Engineer: The target is a TetR/AcrR family transcriptional regulator from Nitrobacteraceae, and the binder is a nanobody, numbered sequentially along its chain.

Target sequence: MRYVEDHRRQTRDRIVENASYGLRQRGAEGLSVVDLMKLAGLTHGGFYNHFDSRAALVSEAIAFAMDQTTERWKKLATGKTSRERFEALIADYLSLRHRDNPKHGCALPTLAVDVARSSPSEQQALASKLEKMIDALVELLPGEPPGQARQIATGAIATLVGSIVLSRAVGAGKLSDRILDAGRKTVGGRTRKPQRRTTRATHCEKS

Starting nanobody: QVQLVESGGGLVQPGRSLRLSCAASGYTISKYVTAWYRQAPGKQRELVASIDALDDTEYADSVKGRFTISRDNGKNTVYLQMNSLKPEDTAVYYCNVGASPYWGQGTQVTVSS

In silico complex, binder last:
């Protein structure tokens, strides 16, 4: 019946989305199937109608969250110059809101370490989504040489993620704020147009 | 130099309303996440509401449905409309724009009968 299939699909999507919020807030450990279903307002009884395992739900929820981040970056870039696009991304990602509200944030600061302890198939699923995030960031760096853009984007993502992880881990306070500020400066410095080294190199060789 | 001017706090009875303002200069608030935080005596500072460059808003569960964040880009100002105030809302309220590492003095909100 089409109505029953539409209701099942809507229920399944609700489970994945709400699981993603809970997992981003609390990490993957300590959330049972019962807990994950409760986040969607459901009891345990229908879980295996939708998912083969807890790991399948967790993997789909992480993929959902990573897609949200990639789509957010594309929306932030819309209607902006190349310089403004990356500045908007940095300001959004390394915001106090993202530090303090992991529930709606990027999955990587909370969940990447859990995936590192998971199966190779779960790791490959994350890697596939990370490649798409890198691709999206590369398109925000139009002033970079083609061979360097992907390296810069990959390093930028690592810095963005690490800054959120560390700023959360140390608790609210001055060190947390300084970590975010340092992350913003580090990423911003890497993505600015290279200055001519020829003037500086010429001066150095004259000495 | 960025300057943020927080205002609108006061002493009010439970169930009443207040509107907080955060006026910014030297900074285009529409380009950044702007957030209201609050800190009650003896507690950690907590995120209350935020609005981002896409006009997406987020609220703490304790204030959802009662508080509304908004932005007037022409005045470069962010507002927090606080309705149905409760004694638990008593705190110093702080505005942050663009994850500035500086916290001003804030504006005191006191809800008591």
């Amino acid at each position: 019946m089409r109505y029953v299939e539409d209701h099942r699909r809507q229920t399944r999507d609700r489970i994945v989305e709400n699981a993603s919020y809970g997992l981003r807030q609390r990490g993957a450990e300590g959330l049972s199937v019962v807990d994950l279903m409760k986040l969607a307002g459901l009891t345990h009884g229908g879980f295996y109608n939708h998912f083969d395992s807890r790991a399948a739900l967790v993997s789909e929820a992480i993929a959902f969250a990573m897609d949200q981040t990639t789509e957010r970056w594309k929306k932030l870039a819309t209607g902006k110059t190349s310089r403004e696009r990356f500045e908007a991304l940095i300001a959004d990602y390394l915001s106090l809101r993202h530090r303090d509200n992991p529930k709606h944030g990027c999955a990587l600061p909370t969940l990447a370490v859990d995936v590192a302890r998971s199966s190779p198939s779960e790791q490959q699923a994350l890697a596939s989504k990370l490649e798409k995030m890198i691709d999206a960031l590369v398109e925000l760096l139009p002033g970079e040489p083609p061979g360097q853009a992907r390296q810069i984007a990959t390093g930028a993502i690592a810095t963005l993620v690490g800054s959120i992880v560390l700023s959360r881990a140390v608790g609210a306070g001055k060190l947390s704020d300084r970590i975010l500020d340092a992350g913003r400066k580090t990423v911003g410095g890497r993505t600015r147009k290279p200055q001519r080294r020829t003037t500086r190199a010429t001066h150095c060789e004259k000495s | 130099q960025v300057q943020l001017v927080e205002s609108g706090g006061g002493l009010v009875q439970p169930g009443r309303s207040l509107r907080l303002s955060c006026a910014a200069s030297g900074y285009t608030i529409s380009k950044y996440v702007t957030a209201w935080y609050r800190q009650a005596p003896g507690k950690q500072r907590e995120l209350v509401a935020s609005i981002d460059a896409l006009d997406d808003t987020e609220y703490a569960d304790s204030v959802k449905g009662r508080f509304t964040i908004s932005r007037d880009n022409g005045k470069n100002t962010v507002y927090l409309q606080m309705n149905s105030l409760k004694p638990e809302d008593t705190a110093v309220y702080y505005c942050n724009v663009g994850a500035s590492p500086y916290w001003g003095q804030g504006t005191q909100v006191t809800v008591s009968s």

Analyst: Every structure and outcome here reflects a model's prediction of the interface, with nothing measured in a lab.

Engineer: What does S50D do in the nanobody's CDR2?

Analyst: It is predicted to destabilize the complex severely. Ser50 lies against the target's Arg97 and hydrogen-bonds to it, while the mutant cannot be placed reliably. Aspartate looks like a natural partner for arginine, but it may be too costly to bury beside the binder's acidic Asp52 and Glu58.

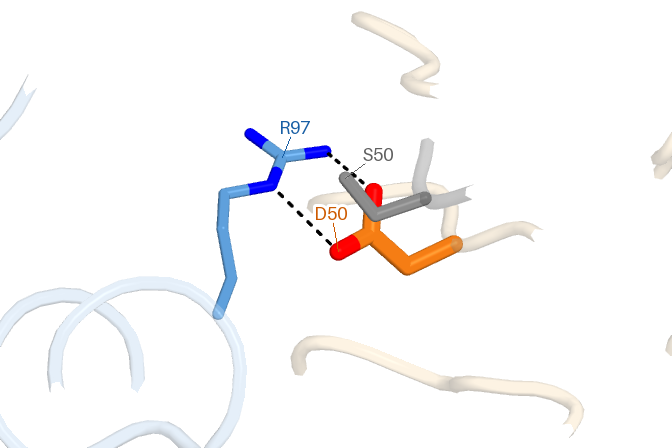
S50D and the target's Arg97, with the old side chain in gray, the new one in orange and target residues in blue. Each close-up shows one of several predicted models, with close polar atoms joined by dashes; the text goes by what most predictions agree on, which may be fewer bonds.

Engineer: And D56E, in the same loop?

Analyst: Computed binding goes up, and this mutant becomes the running best. Both aspartate and glutamate form a salt bridge with the target's Arg72. The extra methylene may let the charges meet more comfortably, though the contacts themselves show no difference.

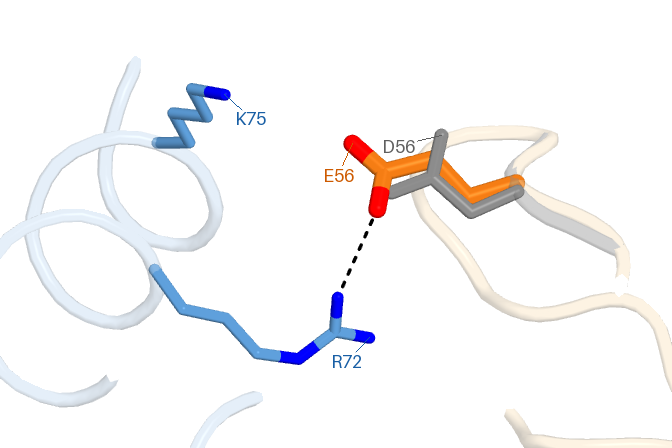
D56E with the target's Arg72 and Lys75.

Engineer: What about L54N with E58Y, both in CDR2?

Analyst: That mutant is far less likely to bind, by the model, which finds no convincing arrangement for it. Leu54 normally rests against the target's Arg72, Lys75 and Leu76, while Glu58 meets Arg97 and His104 and hydrogen-bonds to Asn101. Losing either the hydrophobic side chain or the charge could be responsible.

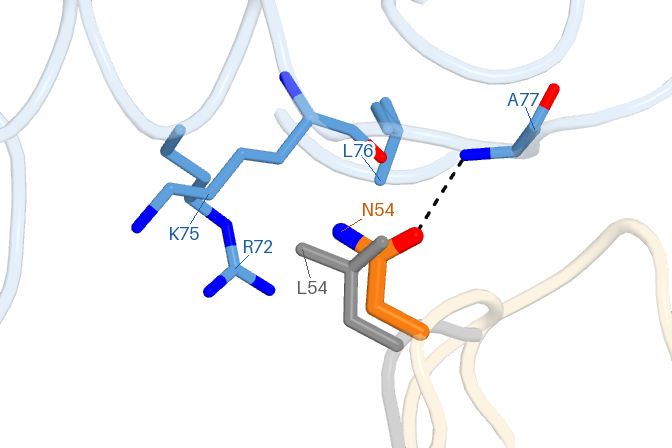
L54N with the target's Arg72, Lys75, Leu76 and Ala77.

Engineer: How does Y102N fare in CDR3?

Analyst: It is predicted to be neutral. Neither tyrosine nor asparagine touches the target consistently, so the ring apparently contributes little. The running best keeps Tyr102.

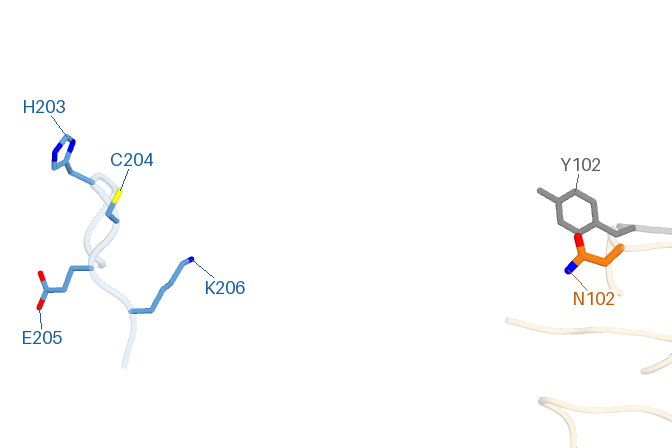
Y102N with the target's His203, Cys204, Glu205 and Lys206.

Engineer: V33I adds a methyl group in CDR1. What happens?

Analyst: Computed binding goes down. Val33 sits against the target's Ser95 and Arg97. Isoleucine keeps Arg97 but trades Ser95 for Asp92, which suggests a snug site where extra hydrocarbon gets pushed toward a charged group.

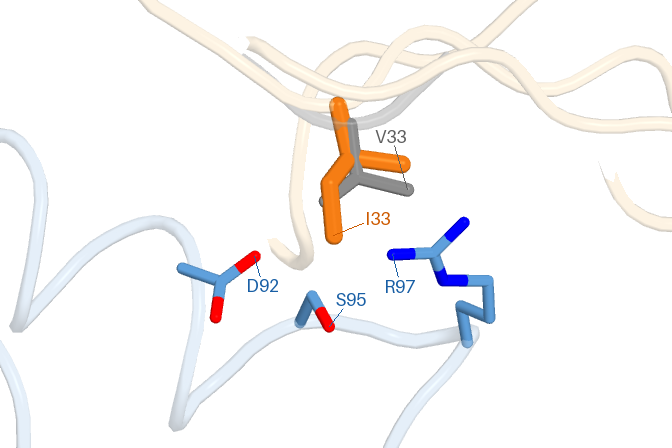
V33I with the target's Asp92, Ser95 and Arg97.

Engineer: And V33W together with Y102V?

Analyst: The pair is predicted to be strongly deleterious, and no dependable complex emerges. Since even isoleucine is unfavorable at 33, I suspect tryptophan crowds the target's Ser95 and Arg97, but this mutant alone cannot separate the edits.

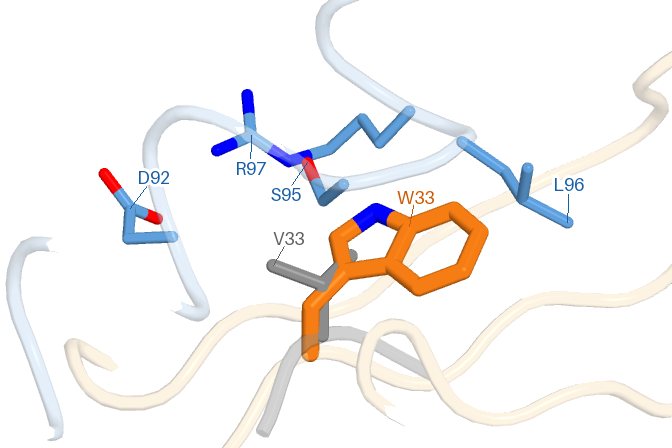
V33W with the target's Asp92, Ser95, Leu96 and Arg97.

Engineer: What comes of D52F in CDR2, paired with Y102L?

Analyst: Computed binding falls sharply, and the nanobody's placement becomes uncertain. In the running best, Asp52 forms salt bridges with the target's Arg72 and Arg97, despite the like charge of Asp92 nearby. Phenylalanine cannot supply those, making it the likelier cause, although Y102L is not tested alone.

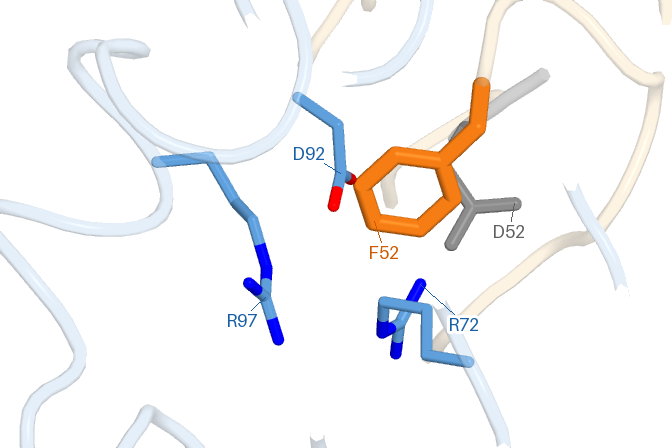
D52F with the target's Arg72, Asp92 and Arg97.

Engineer: Does L54I change anything?

Analyst: The mutant is about as likely to bind, by the model, so Leu54 stays. Isoleucine retains the target's Lys75 and Leu76 but loses Arg72. Meanwhile the binder's Glu56 gains a salt bridge to Lys75, and its Leu47 meets Asp100. These shifts may offset each other, and either hydrophobic shape seems acceptable.

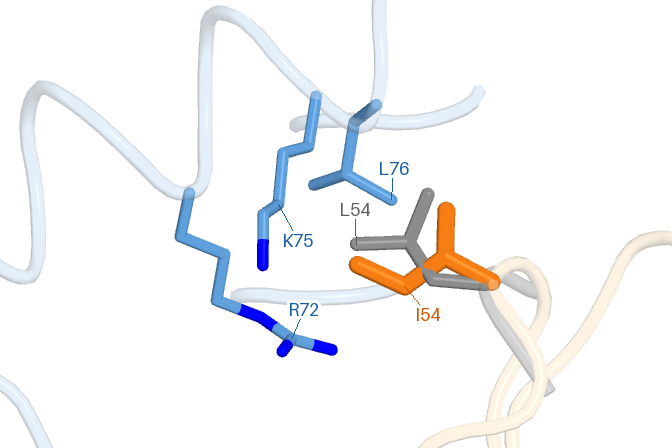
L54I with the target's Arg72, Lys75 and Leu76.

Engineer: What about Y102V by itself?

Analyst: Computed binding holds level. Valine, like tyrosine, has no lasting hold on the target. That points to tryptophan as the problem in the earlier V33W and Y102V mutant.

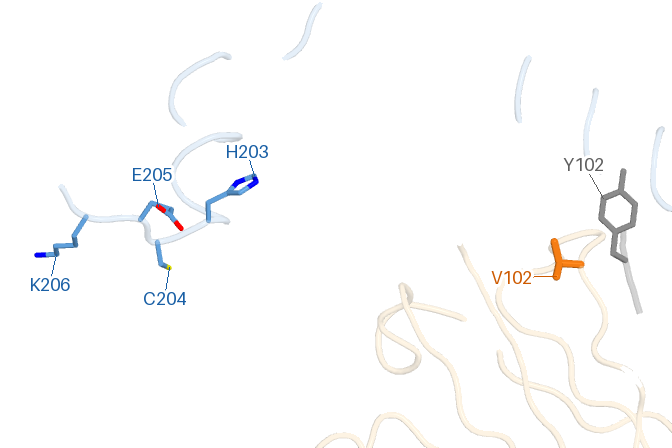
Y102V with the target's His203, Cys204, Glu205 and Lys206.

Engineer: And a positive charge there, Y102R?

Analyst: It is predicted to be neutral too. Even this long side chain finds no regular partner on the target. Position 102 seems indifferent to aromatic, polar, aliphatic or charged residues, and tyrosine remains.

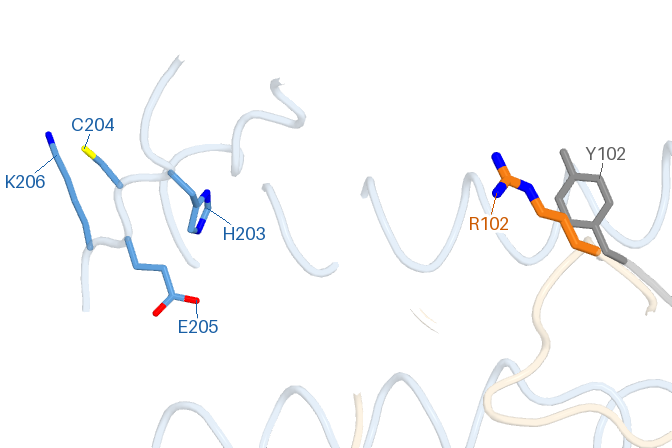
Y102R with the target's His203, Cys204, Glu205 and Lys206.

Engineer: How about P101R, next door in CDR3?

Analyst: The predicted stability of the complex hardly moves, so Pro101 stays. Proline leans on the target's Asp177, whereas arginine only grazes Asp181, with no salt bridge. The binder's Ser100 takes over the Asp177 contact, and its Ala99 loses a backbone hydrogen bond to Arg184. The loop appears to rearrange without net benefit.

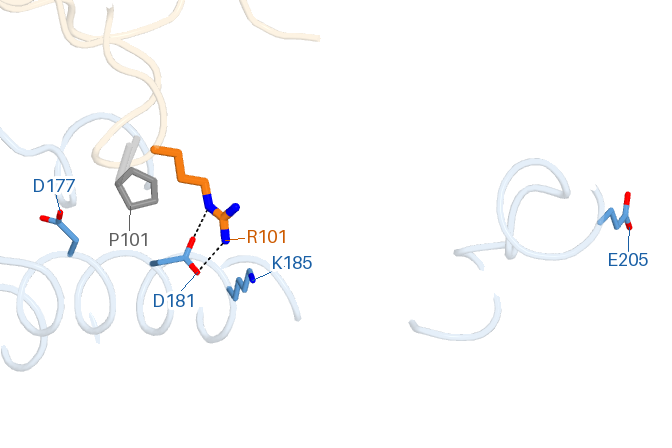
P101R with the target's Asp177, Asp181, Lys185 and Glu205.

Engineer: What does A99P do in that loop?

Analyst: It is predicted to stabilize the complex, and joins D56E in the running best. Proline keeps alanine's contact and backbone hydrogen bond with the target's Arg184, and also reaches Ala91. Elsewhere, the binder's Glu56 and Asp61 gain salt bridges to Lys75 and Lys103 respectively, while its Asn96 leaves the target's Leu96. The ring may fill space and stiffen CDR3 in a useful shape.

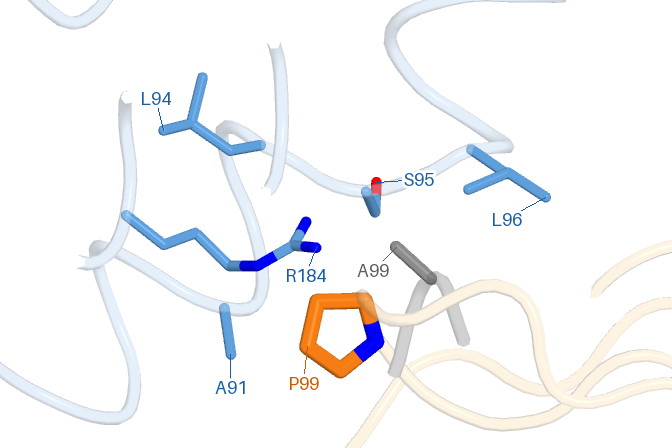
A99P with the target's Ala91, Leu94, Ser95, Leu96 and Arg184.

Engineer: What if both prolines change, with P99S and P101D?

Analyst: The combination is predicted to be neutral, and both prolines stay. Ser99 only brushes the target's Leu96 and Arg184, without the Ala91 contact or the backbone hydrogen bond. Asp101 gives up Asp177 and sits near the like-charged Asp181. The binder's Val33 also loses Ser95, and its Glu56 loses Lys75. These contacts look poorer, so they don't explain the even result.

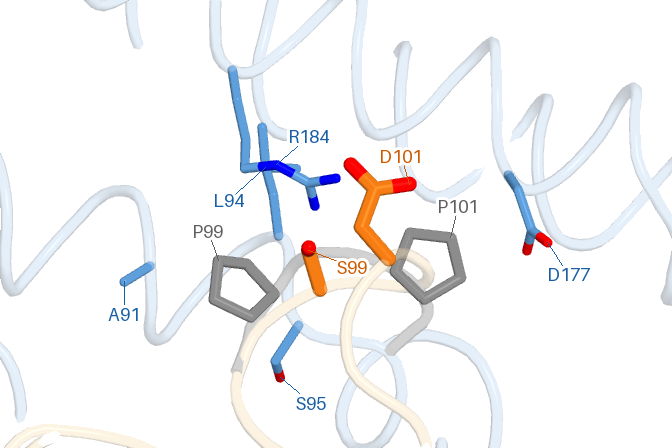
P99S and P101D with the target's Ala91, Leu94, Ser95, Asp177 and Arg184.

Engineer: Back in CDR2, what about D52W alone?

Analyst: This mutant is much less likely to bind, by the model. The salt bridges from position 52 to the target's Arg72 and Arg97 vanish, and tryptophan lies against Arg72, Lys75 and Leu76 instead. The nanobody shifts: its Leu47 and Ser50 come off Arg97, and its Val33 off Ser95. New contacts, including a hydrogen bond from its Tyr37 to the Arg97 backbone, evidently don't compensate. Together with D52F, this suggests the site needs a compact acid.

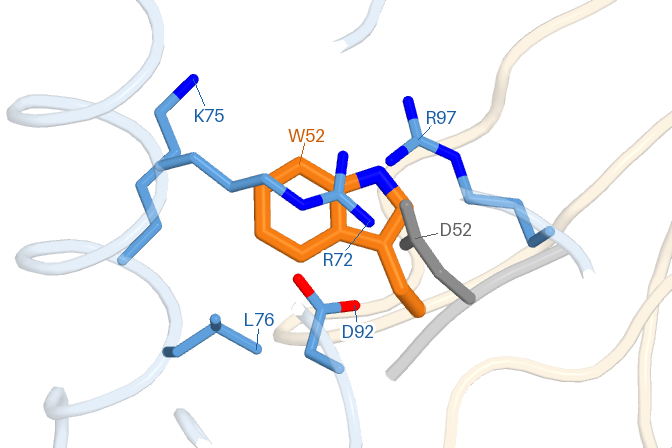
D52W with the target's Arg72, Lys75, Leu76, Asp92 and Arg97.

Engineer: Does P101R behave differently with Pro99 in place?

Analyst: Computed binding is again essentially unchanged, and the edit is not kept. This time arginine preserves proline's contact with the target's Asp177, but also approaches the positive Arg184. The mixed charges on this surface may cancel any advantage.

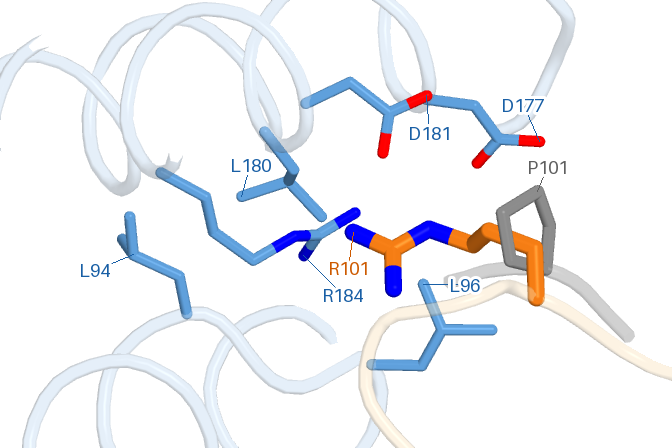
P101R with the target's Leu96, Asp177, Asp181 and Arg184.

Engineer: And T34S in CDR1, combined with S100E in CDR3?

Analyst: Together they are predicted to be beneficial, and both enter the running best. Ser100 only skims the target's Arg184, whereas glutamate forms a salt bridge with it, despite the nearby Asp181. Neither residue at 34 contacts the target consistently, and the binder's Val33 loses Ser95. The salt bridge is a plausible explanation, but an indirect effect of Ser34 is possible.

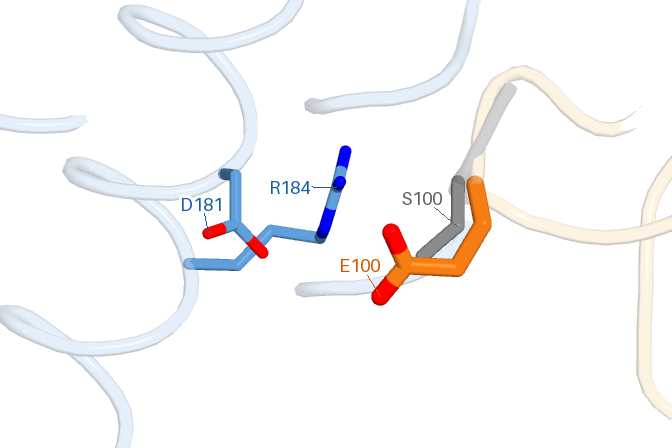
S100E with the target's Asp181 and Arg184.

Engineer: What does E100V do from there?

Analyst: It is predicted to destabilize the complex, so Glu100 stays. Valine avoids the repulsion from the target's Asp181, but loses the salt bridge and makes only slight contact with Arg184. Because Ser34 is unchanged, this supports a real contribution from glutamate, while leaving the value of T34S open.

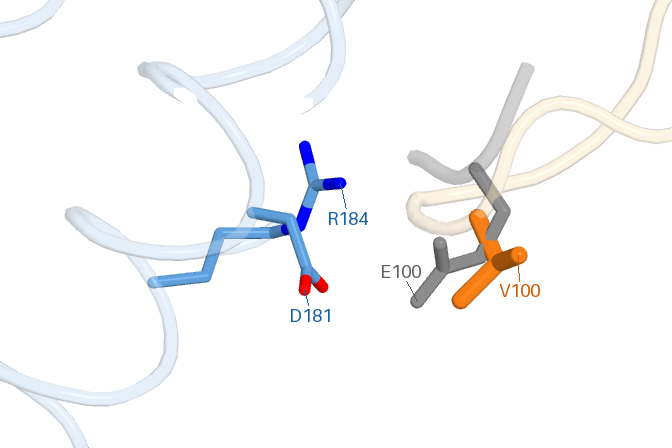
E100V with the target's Asp181 and Arg184.

Engineer: Which design is best overall?

Analyst: The one carrying T34S, D56E, A99P and S100E. It is far more likely to bind than the start, by the model, and its predicted interface is confident.

Final nanobody: QVQLVESGGGLVQPGRSLRLSCAASGYTISKYVSAWYRQAPGKQRELVASIDALDETEYADSVKGRFTISRDNGKNTVYLQMNSLKPEDTAVYYCNVGPEPYWGQGTQVTVSS

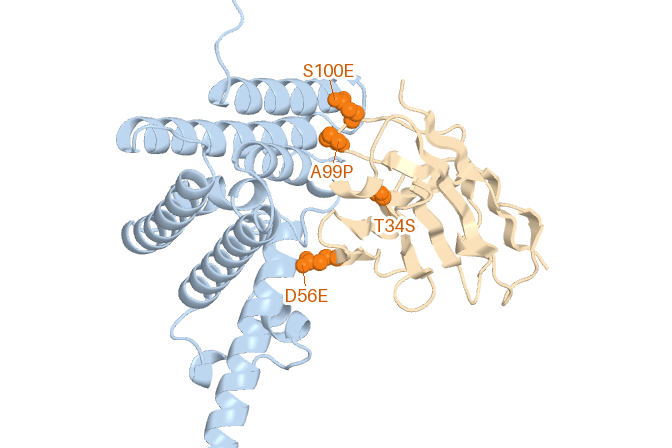
The whole final complex, with the target in pale blue, the binder in pale orange and side chains that differ from the start as orange spheres.

Engineer: So what does this target want from a binder?

Analyst: The predictions favor well-placed acids facing its basic residues. The binder's Asp52 bridges Arg72 and Arg97, Glu56 reaches Arg72 and Lys75, Glu58 pairs with Arg97, Asp61 with Lys103, and Glu100 with Arg184. Beside the target's Arg97, they favor small, uncharged Val33 and Ser50, and against its Lys75 and Leu76, leucine or isoleucine at 54.

Proline suits position 99, against the target's Ala91 and Arg184, though serine is tolerated alongside Asp101. The binder's Tyr32, Tyr37, Leu47 and Trp103 meet the target's Ala91, Asp100, Arg97 and Leu96 respectively, but no edit tests them. Positions 101 and 102 look permissive.

The predictions argue against extra bulk at 33, aspartate at 50, aromatics at 52, valine at 100, and L54N combined with E58Y. Negative charge appears to help where it can reach a basic partner without crowding the close fit around the target's Arg97.